Researcher: The target is competence protein ComN from Bacillaceae.

Target sequence: MAEIHPYDKYFQYLLPALKSKVEEFRLLNYGTIDIPSLWKYLTVKKWRKPAEDVHVYELVADILSIMPGDYMNYATIEAYRSPNWFEEVNEEELRELLGTKKN

Starting binder: MSRRERERRRFERVYRQLDILVELVEEKLEEIRESKDGDEDDEEYERAEEMAEMFKDQLEILRIVFENGDGDVVEVFEIIEEHAKRVARLF

A model of the two together, with the target as the first chain:
């Protein structure tokens, strides 16, 4: 169902790290993300040029080191790429997407 | 001390710290259940549940990284340890 990425075979090994990052976002009030969205961010942006000789600990470090601001910037840009964002975006939705004023 | 022995000692230390954090959070969850008296307790309970789940996920990460260790795994152990300490202070 998802696009094919060379690191897809590591997904099950990495699942605890993905869960931990999602939990971190909730605990630190950076909003709610889900694992498919986080995985898309990693495979599309962070791992655009996957290495042939990668180790699990390197992938874990990449996941755990994600800066919430970098993910939120990516998520904002992806929202603007939606075909219908002009017709359905309102001020409240835009504020939530940008993650401002919730601290 | 060999590299692998240092890695094992660091793994065991961080693992023990996370184990203790899980125990402390679960003890807090029991206290909240026993003294629950309003909506504020629901938010506190929810946050504690999330924290316990995160520490348990980090225990699993430690095992995976140690068992598949090839290269500089100590950096990952240190990232986990620092992150756990920061999160524990939220509680």
């Amino acid at each position: 169902m998802a696009e094919i990425h060379p690191y897809d075979k590591y997904f099950q090994y990495l699942l605890p790290a993905l869960k931990s990052k999602v939990e971190e976002f909730r605990l630190l009030n950076y909003g709610t993300i889900d694992i498919p969205s986080l995985w898309k961010y990693l495979t599309v942006k962070k791992w655009r040029k996957p290495a042939e000789d990668v180790h699990v600990y390197e992938l874990v470090a990449d996941i755990l080191s994600i800066m919430p601001g970098d993910y939120m910037n990516y998520a904002t840009i992806e929202a603007y790429r939606s075909p219908n964002w002009f017709e359905e975006v309102n001020e409240e939705e835009l504020r939530e997407l940008l993650g401002t004023k919730k601290n | 001390m060999s590299r692998r022995e240092r890695e094992r000692r660091r793994f065991e230390r961080v693992y023990r710290q996370l184990d203790i954090l899980v125990e402390l959070v679960e003890e807090k969850l029991e206290e909240i259940r026993e003294s629950k008296d309003g909506d504020e307790d629901d938010e506190e309970y929810e946050r504690a549940e999330e924290m316990a789940e995160m520490f348990k996920d980090q225990l699993e990460i430690l095992r995976i990284v140690f068992e598949n260790g090839d290269g500089d795994v100590v950096e990952v152990f240190e990232i986990i340890e620092e992150h756990a300490k920061r999160v524990a202070r939220l509680f």

Modeller: All the structures and binding outcomes here are computed predictions, and none has been measured.

Researcher: What does Glu50Tyr + Val65Trp do in the binder's second helix?

Modeller: It brings a large predicted loss. In the starting design, our baseline, Glu50 lies against the target's Glu23, Arg26 and Leu27 and forms a salt bridge with that arginine, while Val65 touches target Val60. The mutant cannot be placed reliably on the target. The added aromatic bulk may be hard to accommodate, but neither replacement can be blamed individually.

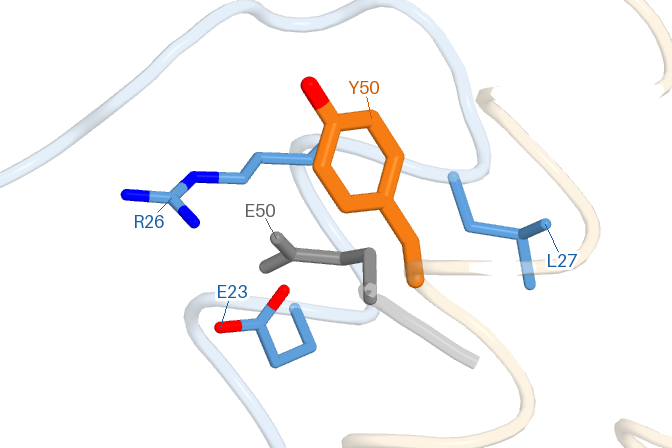
Glu50Tyr is shown with the old side chain gray, the new one orange, and target Glu23, Arg26 and Leu27 blue. In every panel, a dashed line is a polar contact in that particular model; only those that persist from model to model count as bonds in the text.

Researcher: And Met54Arg, in the same helix?

Modeller: Predicted binding is much weaker. Met54 nestles among the target's Ser20, Glu23, Glu24 and Leu27, and with arginine no dependable bound arrangement emerges. Two glutamates might seem to invite a positive charge, but I infer that this spot favors nonpolar contact with their carbon stems and the leucine.

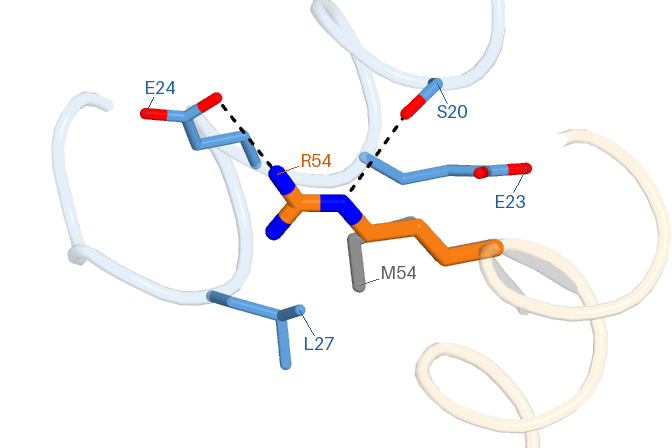
Met54Arg appears with target Ser20, Glu23, Glu24 and Leu27.

Researcher: How does Asn68Glu + Ile80Glu fare?

Modeller: It is a far poorer predicted binder. Asn68, in helix two, only grazes target Tyr13, while Ile80, in helix three, rests on target Leu64. Pressing a charge against leucine could be costly, though the mutant's position is uncertain and the two effects cannot be separated.

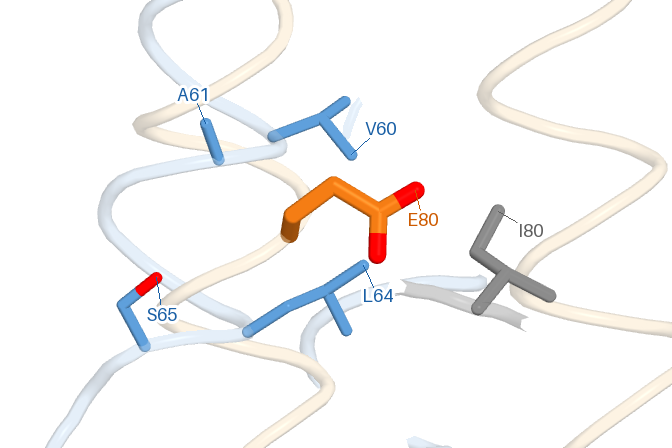
Ile80Glu is overlaid on the baseline's pose beside target Val60, Ala61, Leu64 and Ser65.

Researcher: What about Glu50Leu by itself?

Modeller: That gives a predicted gain and becomes the baseline. Leucine keeps the contacts with target Glu23, Arg26 and Leu27, giving up the salt bridge but also removing a negative charge beside Glu23. Less repulsion and a better nonpolar match probably outweigh the lost pairing. Elsewhere, binder Arg47 gains a hydrogen bond to the backbone of target Leu27, while binder Leu90 loses its packing there.

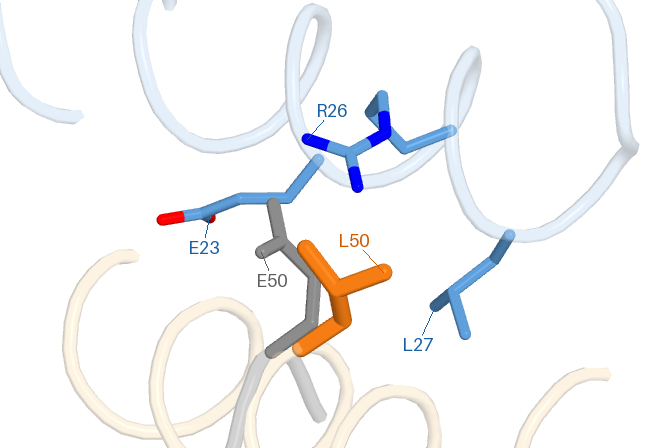
Glu50Leu is drawn with target Glu23, Arg26 and Leu27.

Researcher: With Leu50 in place, what comes of Glu60Tyr + Ile61Trp?

Modeller: A large predicted loss. Both original helix-two residues touch target Pro16, and Ile61 also meets the target's Ala17 and Val60. The mutant has no trustworthy docking position. Tryptophan may be too big for the space isoleucine fills, but the tyrosine could also contribute.

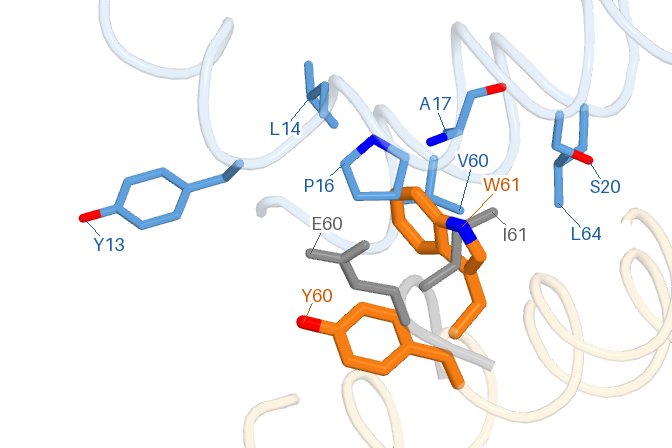
Glu60Tyr + Ile61Trp is shown with target residues including Tyr13, Pro16, Ala17 and Val60.

Researcher: What happens with Asp70Glu, in the loop between helices two and three?

Modeller: Predicted binding is essentially unchanged, so the baseline stays. Asp70 touches target His55 and hydrogen-bonds to it, whereas the longer glutamate only skims the target's His55 and Tyr57. That hydrogen bond seems to contribute little.

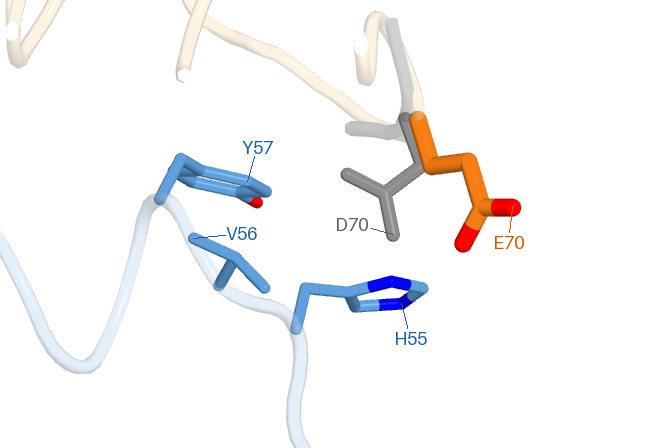
Asp70Glu appears beside target His55, Val56 and Tyr57.

Researcher: And Val65Trp + His83Tyr?

Modeller: It is about as good a predicted binder as the baseline and is not kept. Trp65 trades target Val60 for Tyr13 and Val56. In helix three, Tyr83 preserves histidine's hydrogen bond to target Glu24 and also reaches target Leu64. Other contacts shift, with binder Asp72 replacing Asp70 as the hydrogen-bond partner of target His55, so gains and losses may cancel. Tryptophan can evidently fit at position 65, at least in this company.

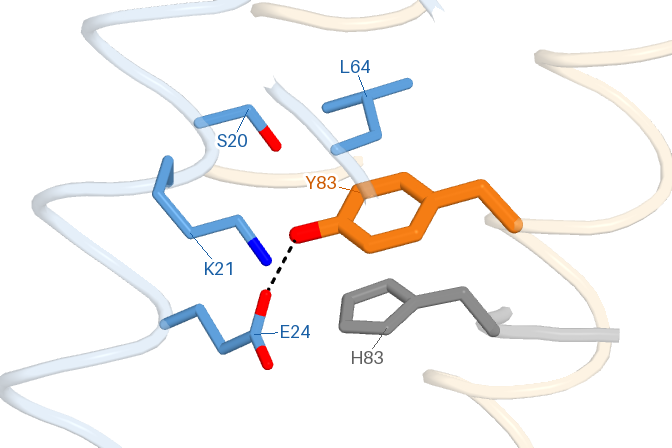
His83Tyr is drawn with target Ser20, Lys21, Glu24 and Leu64.

Researcher: How about Glu46Tyr + Asp57Glu, both in helix two?

Modeller: Predicted binding is weaker. Glu46 forms a salt bridge with target Arg26, which the tyrosine hardly reaches. Glu57 retains aspartate's contacts with target Lys19 and Ser20 and adds Pro16, but still holds a negative charge near target Glu23. Losing an attraction while keeping a repulsion is a plausible explanation.

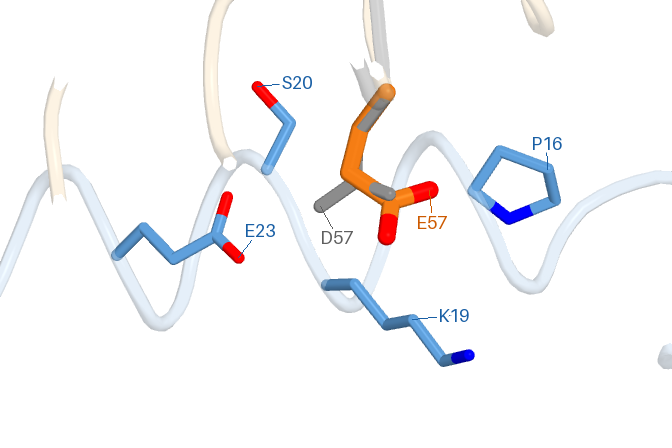
Asp57Glu is shown among target Pro16, Lys19, Ser20 and Glu23.

Researcher: What does Leu50Gln + Glu53His give?

Modeller: A much poorer predicted binder. Gln50 still meets target Arg26 and Leu27 but loses leucine's contact with Glu23. One helical turn along, His53 removes a negative charge near that target glutamate, yet scarcely touches it. Binder Arg47 also loses its hydrogen bond to the target backbone. Any electrostatic relief seems too small to offset the looser fit.

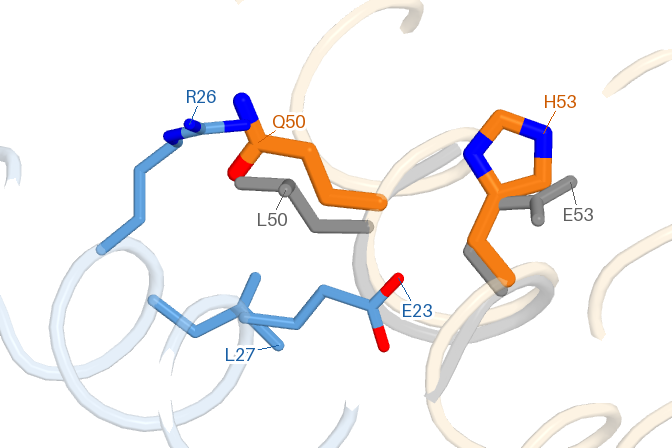
Leu50Gln + Glu53His appears with target Glu23, Arg26 and Leu27.

Researcher: And Met54Val alone?

Modeller: The result is a predicted loss. Valine keeps the contact and backbone hydrogen bond with target Glu23 but no longer reaches Ser20, Glu24 or Leu27. Binder Ile80 also leaves target Leu64, although binder Leu90 picks up target Leu28. Being nonpolar appears insufficient at position 54: the side chain probably must be large enough to span the patch.

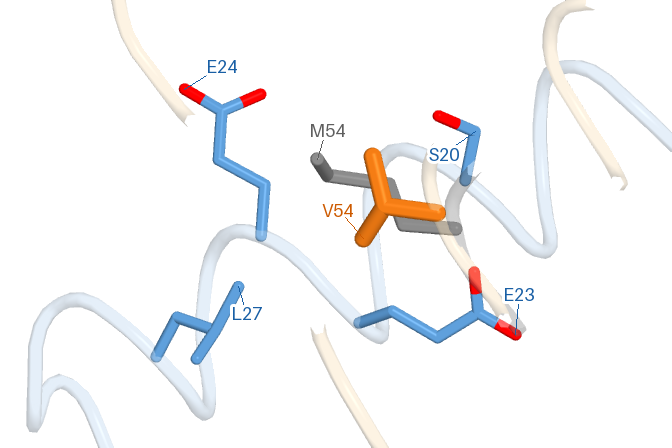
Met54Val is drawn beside target Ser20, Glu23, Glu24 and Leu27.

Researcher: Where does Leu50Lys + Glu53Arg land?

Modeller: Predicted binding is far weaker, with no reliable placement of the binder. Both positions lie near target Glu23, which could attract positive charges. However, Leu50 also lies against the target's Arg26 and Leu27, likely poor neighbors for lysine. The arginine's own effect remains unresolved.

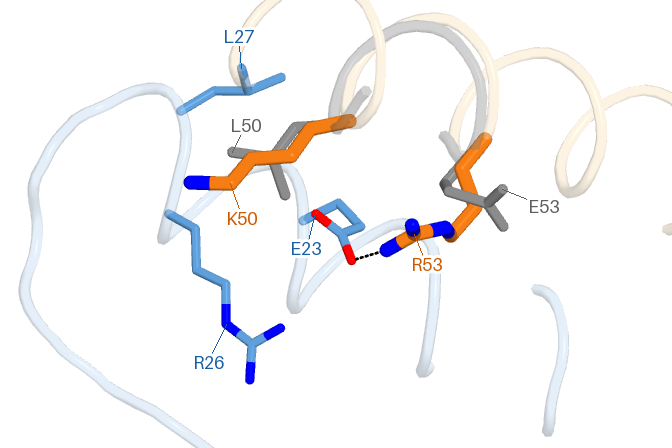
Leu50Lys + Glu53Arg is shown with target Glu23, Arg26 and Leu27.

Researcher: What about Asp57His + His83Arg?

Modeller: This mutant is a better predicted binder, and both replacements join the baseline. His57 stays against target Lys19 and Ser20 and hydrogen-bonds to Glu23, where aspartate presented a like charge. Arg83 turns histidine's hydrogen bond with target Glu24 into a salt bridge, hydrogen-bonds to the side chain and backbone of target Ser20, and touches target Leu64. Both appear to suit this acidic stretch, despite target Lys21 near the arginine, though their shares are unknown.

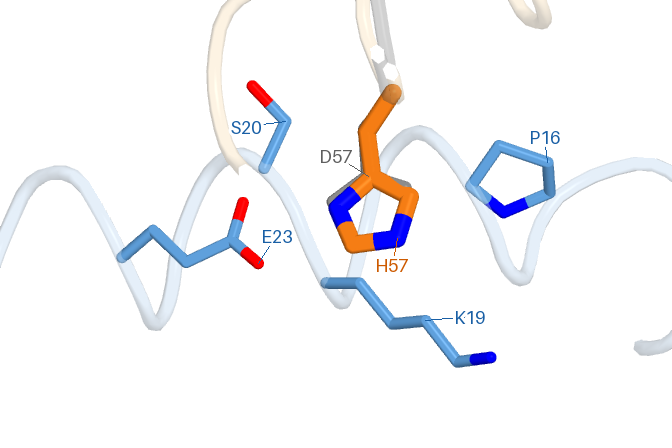
Asp57His appears among target Pro16, Lys19, Ser20 and Glu23.

Researcher: From that baseline, what does Gly71Trp + Ile79Val do?

Modeller: It causes a large predicted loss. Gly71, in the loop, brushes target Tyr57, and tryptophan finds no lasting partner. In helix three, shortening Ile79 keeps the contact with target Leu64 but drops Ala61. A few contacts appear elsewhere, so the interface alone doesn't explain the size of the loss. The loop may need glycine's flexibility.

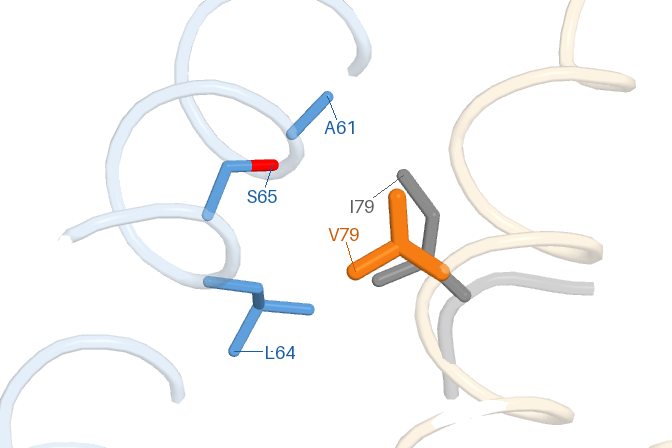
Ile79Val is drawn with target Ala61, Leu64 and Ser65.

Researcher: And Ile61Lys + Leu90Met?

Modeller: Predicted binding is much weaker, and how the mutant would sit is unclear. Ile61 covers the target's nonpolar Pro16, Ala17 and Val60, whereas Leu90, at the end of helix three, has only glancing contact with target Leu27 and Leu28. Burying lysine's charge is the likelier cause, though this pair doesn't isolate it.

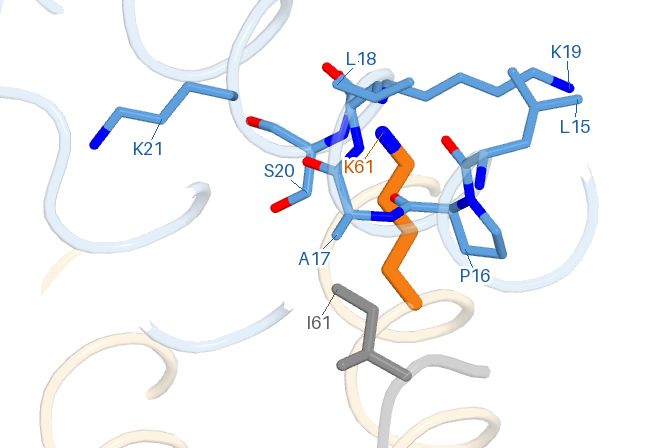
Ile61Lys is overlaid on the baseline's pose beside the target stretch from Leu15 to Lys21.

Researcher: How does Val65Thr + Gly71Ala compare?

Modeller: It is a poorer predicted binder. Val65 rests on target Val60, while the similarly sized but polar threonine only grazes that residue and target Tyr57. Ala71, like glycine, hardly meets that tyrosine. Weaker nonpolar packing or a stiffer loop could be responsible, and new contacts from binder Val76 to target Val60 and Ala61 don't compensate.

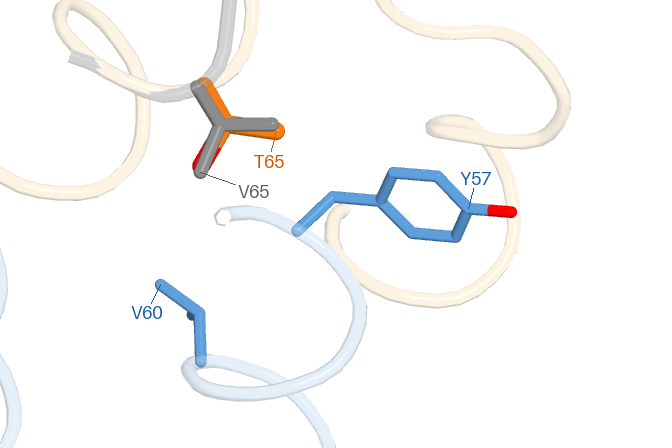
Val65Thr is shown beside target Tyr57 and Val60.

Researcher: What follows from Val65Met + Arg83Pro?

Modeller: The predicted loss is large. Met65 meets target Tyr57 instead of Val60. Pro83 gives up all of arginine's interactions with target Ser20, Glu24 and Leu64, and binder Ile61, Asp70 and Val73 each lose a contact, although others form. Proline lacks the backbone hydrogen that holds a helix together, so it may also distort helix three. Methionine's part can't be separated out.

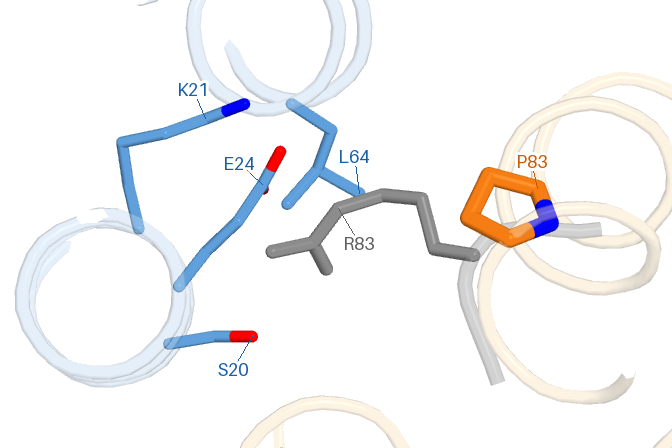
Arg83Pro appears with target Ser20, Lys21, Glu24 and Leu64.

Researcher: And Met54Phe + Glu75Ala?

Modeller: Predicted binding is stronger, and both are carried forward. In the baseline, Met54 touches target Glu23, Glu24 and Leu27. Phenylalanine keeps these and the backbone hydrogen bond to Glu23, and also reaches target Ser20. Binder Gln58, Ile61 and Val87 gain contacts with target Ser20, Leu64 and Leu27, respectively, while binder His57 and Ile80 each lose one. Position 75, in helix three, has no consistent target contact before or after. The ring filling the patch is therefore the likelier explanation, though an indirect effect of alanine remains possible.

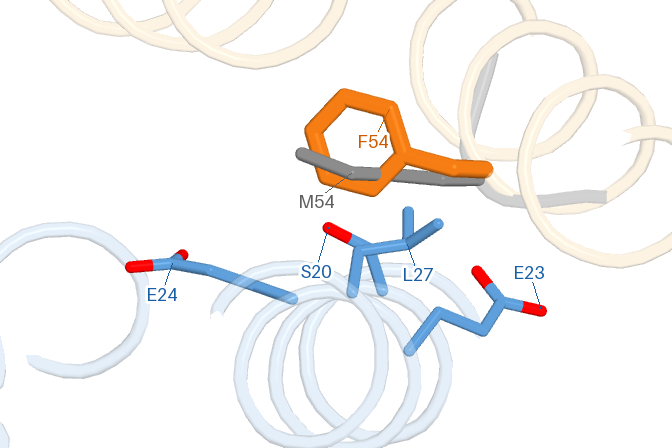
Met54Phe is drawn among target Ser20, Glu23, Glu24 and Leu27.

Researcher: Which design is best overall?

Modeller: The one carrying Glu50Leu + Met54Phe + Asp57His + Glu75Ala + His83Arg. It is a far better predicted binder than the starting design, with a confidently modelled interface.

Final sequence: MSRRERERRRFERVYRQLDILVELVEEKLEEIRESKDGDEDDEEYERAELMAEFFKHQLEILRIVFENGDGDVVAVFEIIEERAKRVARLF

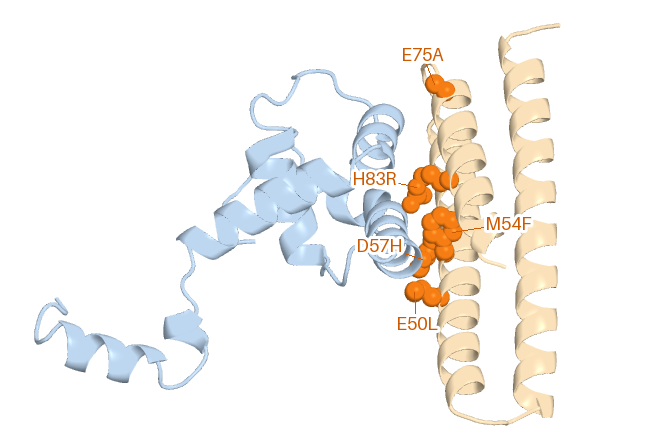
The final complex shows the target in pale blue and the binder in pale orange, with side chains that differ from the start as orange spheres.

Researcher: So what does this target want from a binder?

Modeller: The predictions favor two helices that combine nonpolar packing with polar partners for the target's Glu23 and Glu24. On the binder, that means leucine at 50 and a large nonpolar side chain at 54, such as phenylalanine, both against target Leu27. It also means a hydrogen-bonding histidine at 57 and a long, positive arginine at 83, which are supported as a pair.

They also favor keeping binder Ile61, Val65 and Ile79 over the nonpolar surface formed by target Pro16, Ala17, Val60, Ala61 and Leu64, along with Gly71 in the binder's loop, although that evidence comes from double mutants. Binder position 70 tolerates glutamate, and 65 and 83 together tolerate aromatics, without a predicted gain.

The clearest things to avoid are arginine or a short side chain at 54. The paired replacements also caution against polar or charged residues at 50, charge or extra bulk at 61, an acid at 80 and proline at 83. Even beside the target's glutamates, the predictions suggest that a positive charge suits a site where it can form a salt bridge without displacing good nonpolar packing.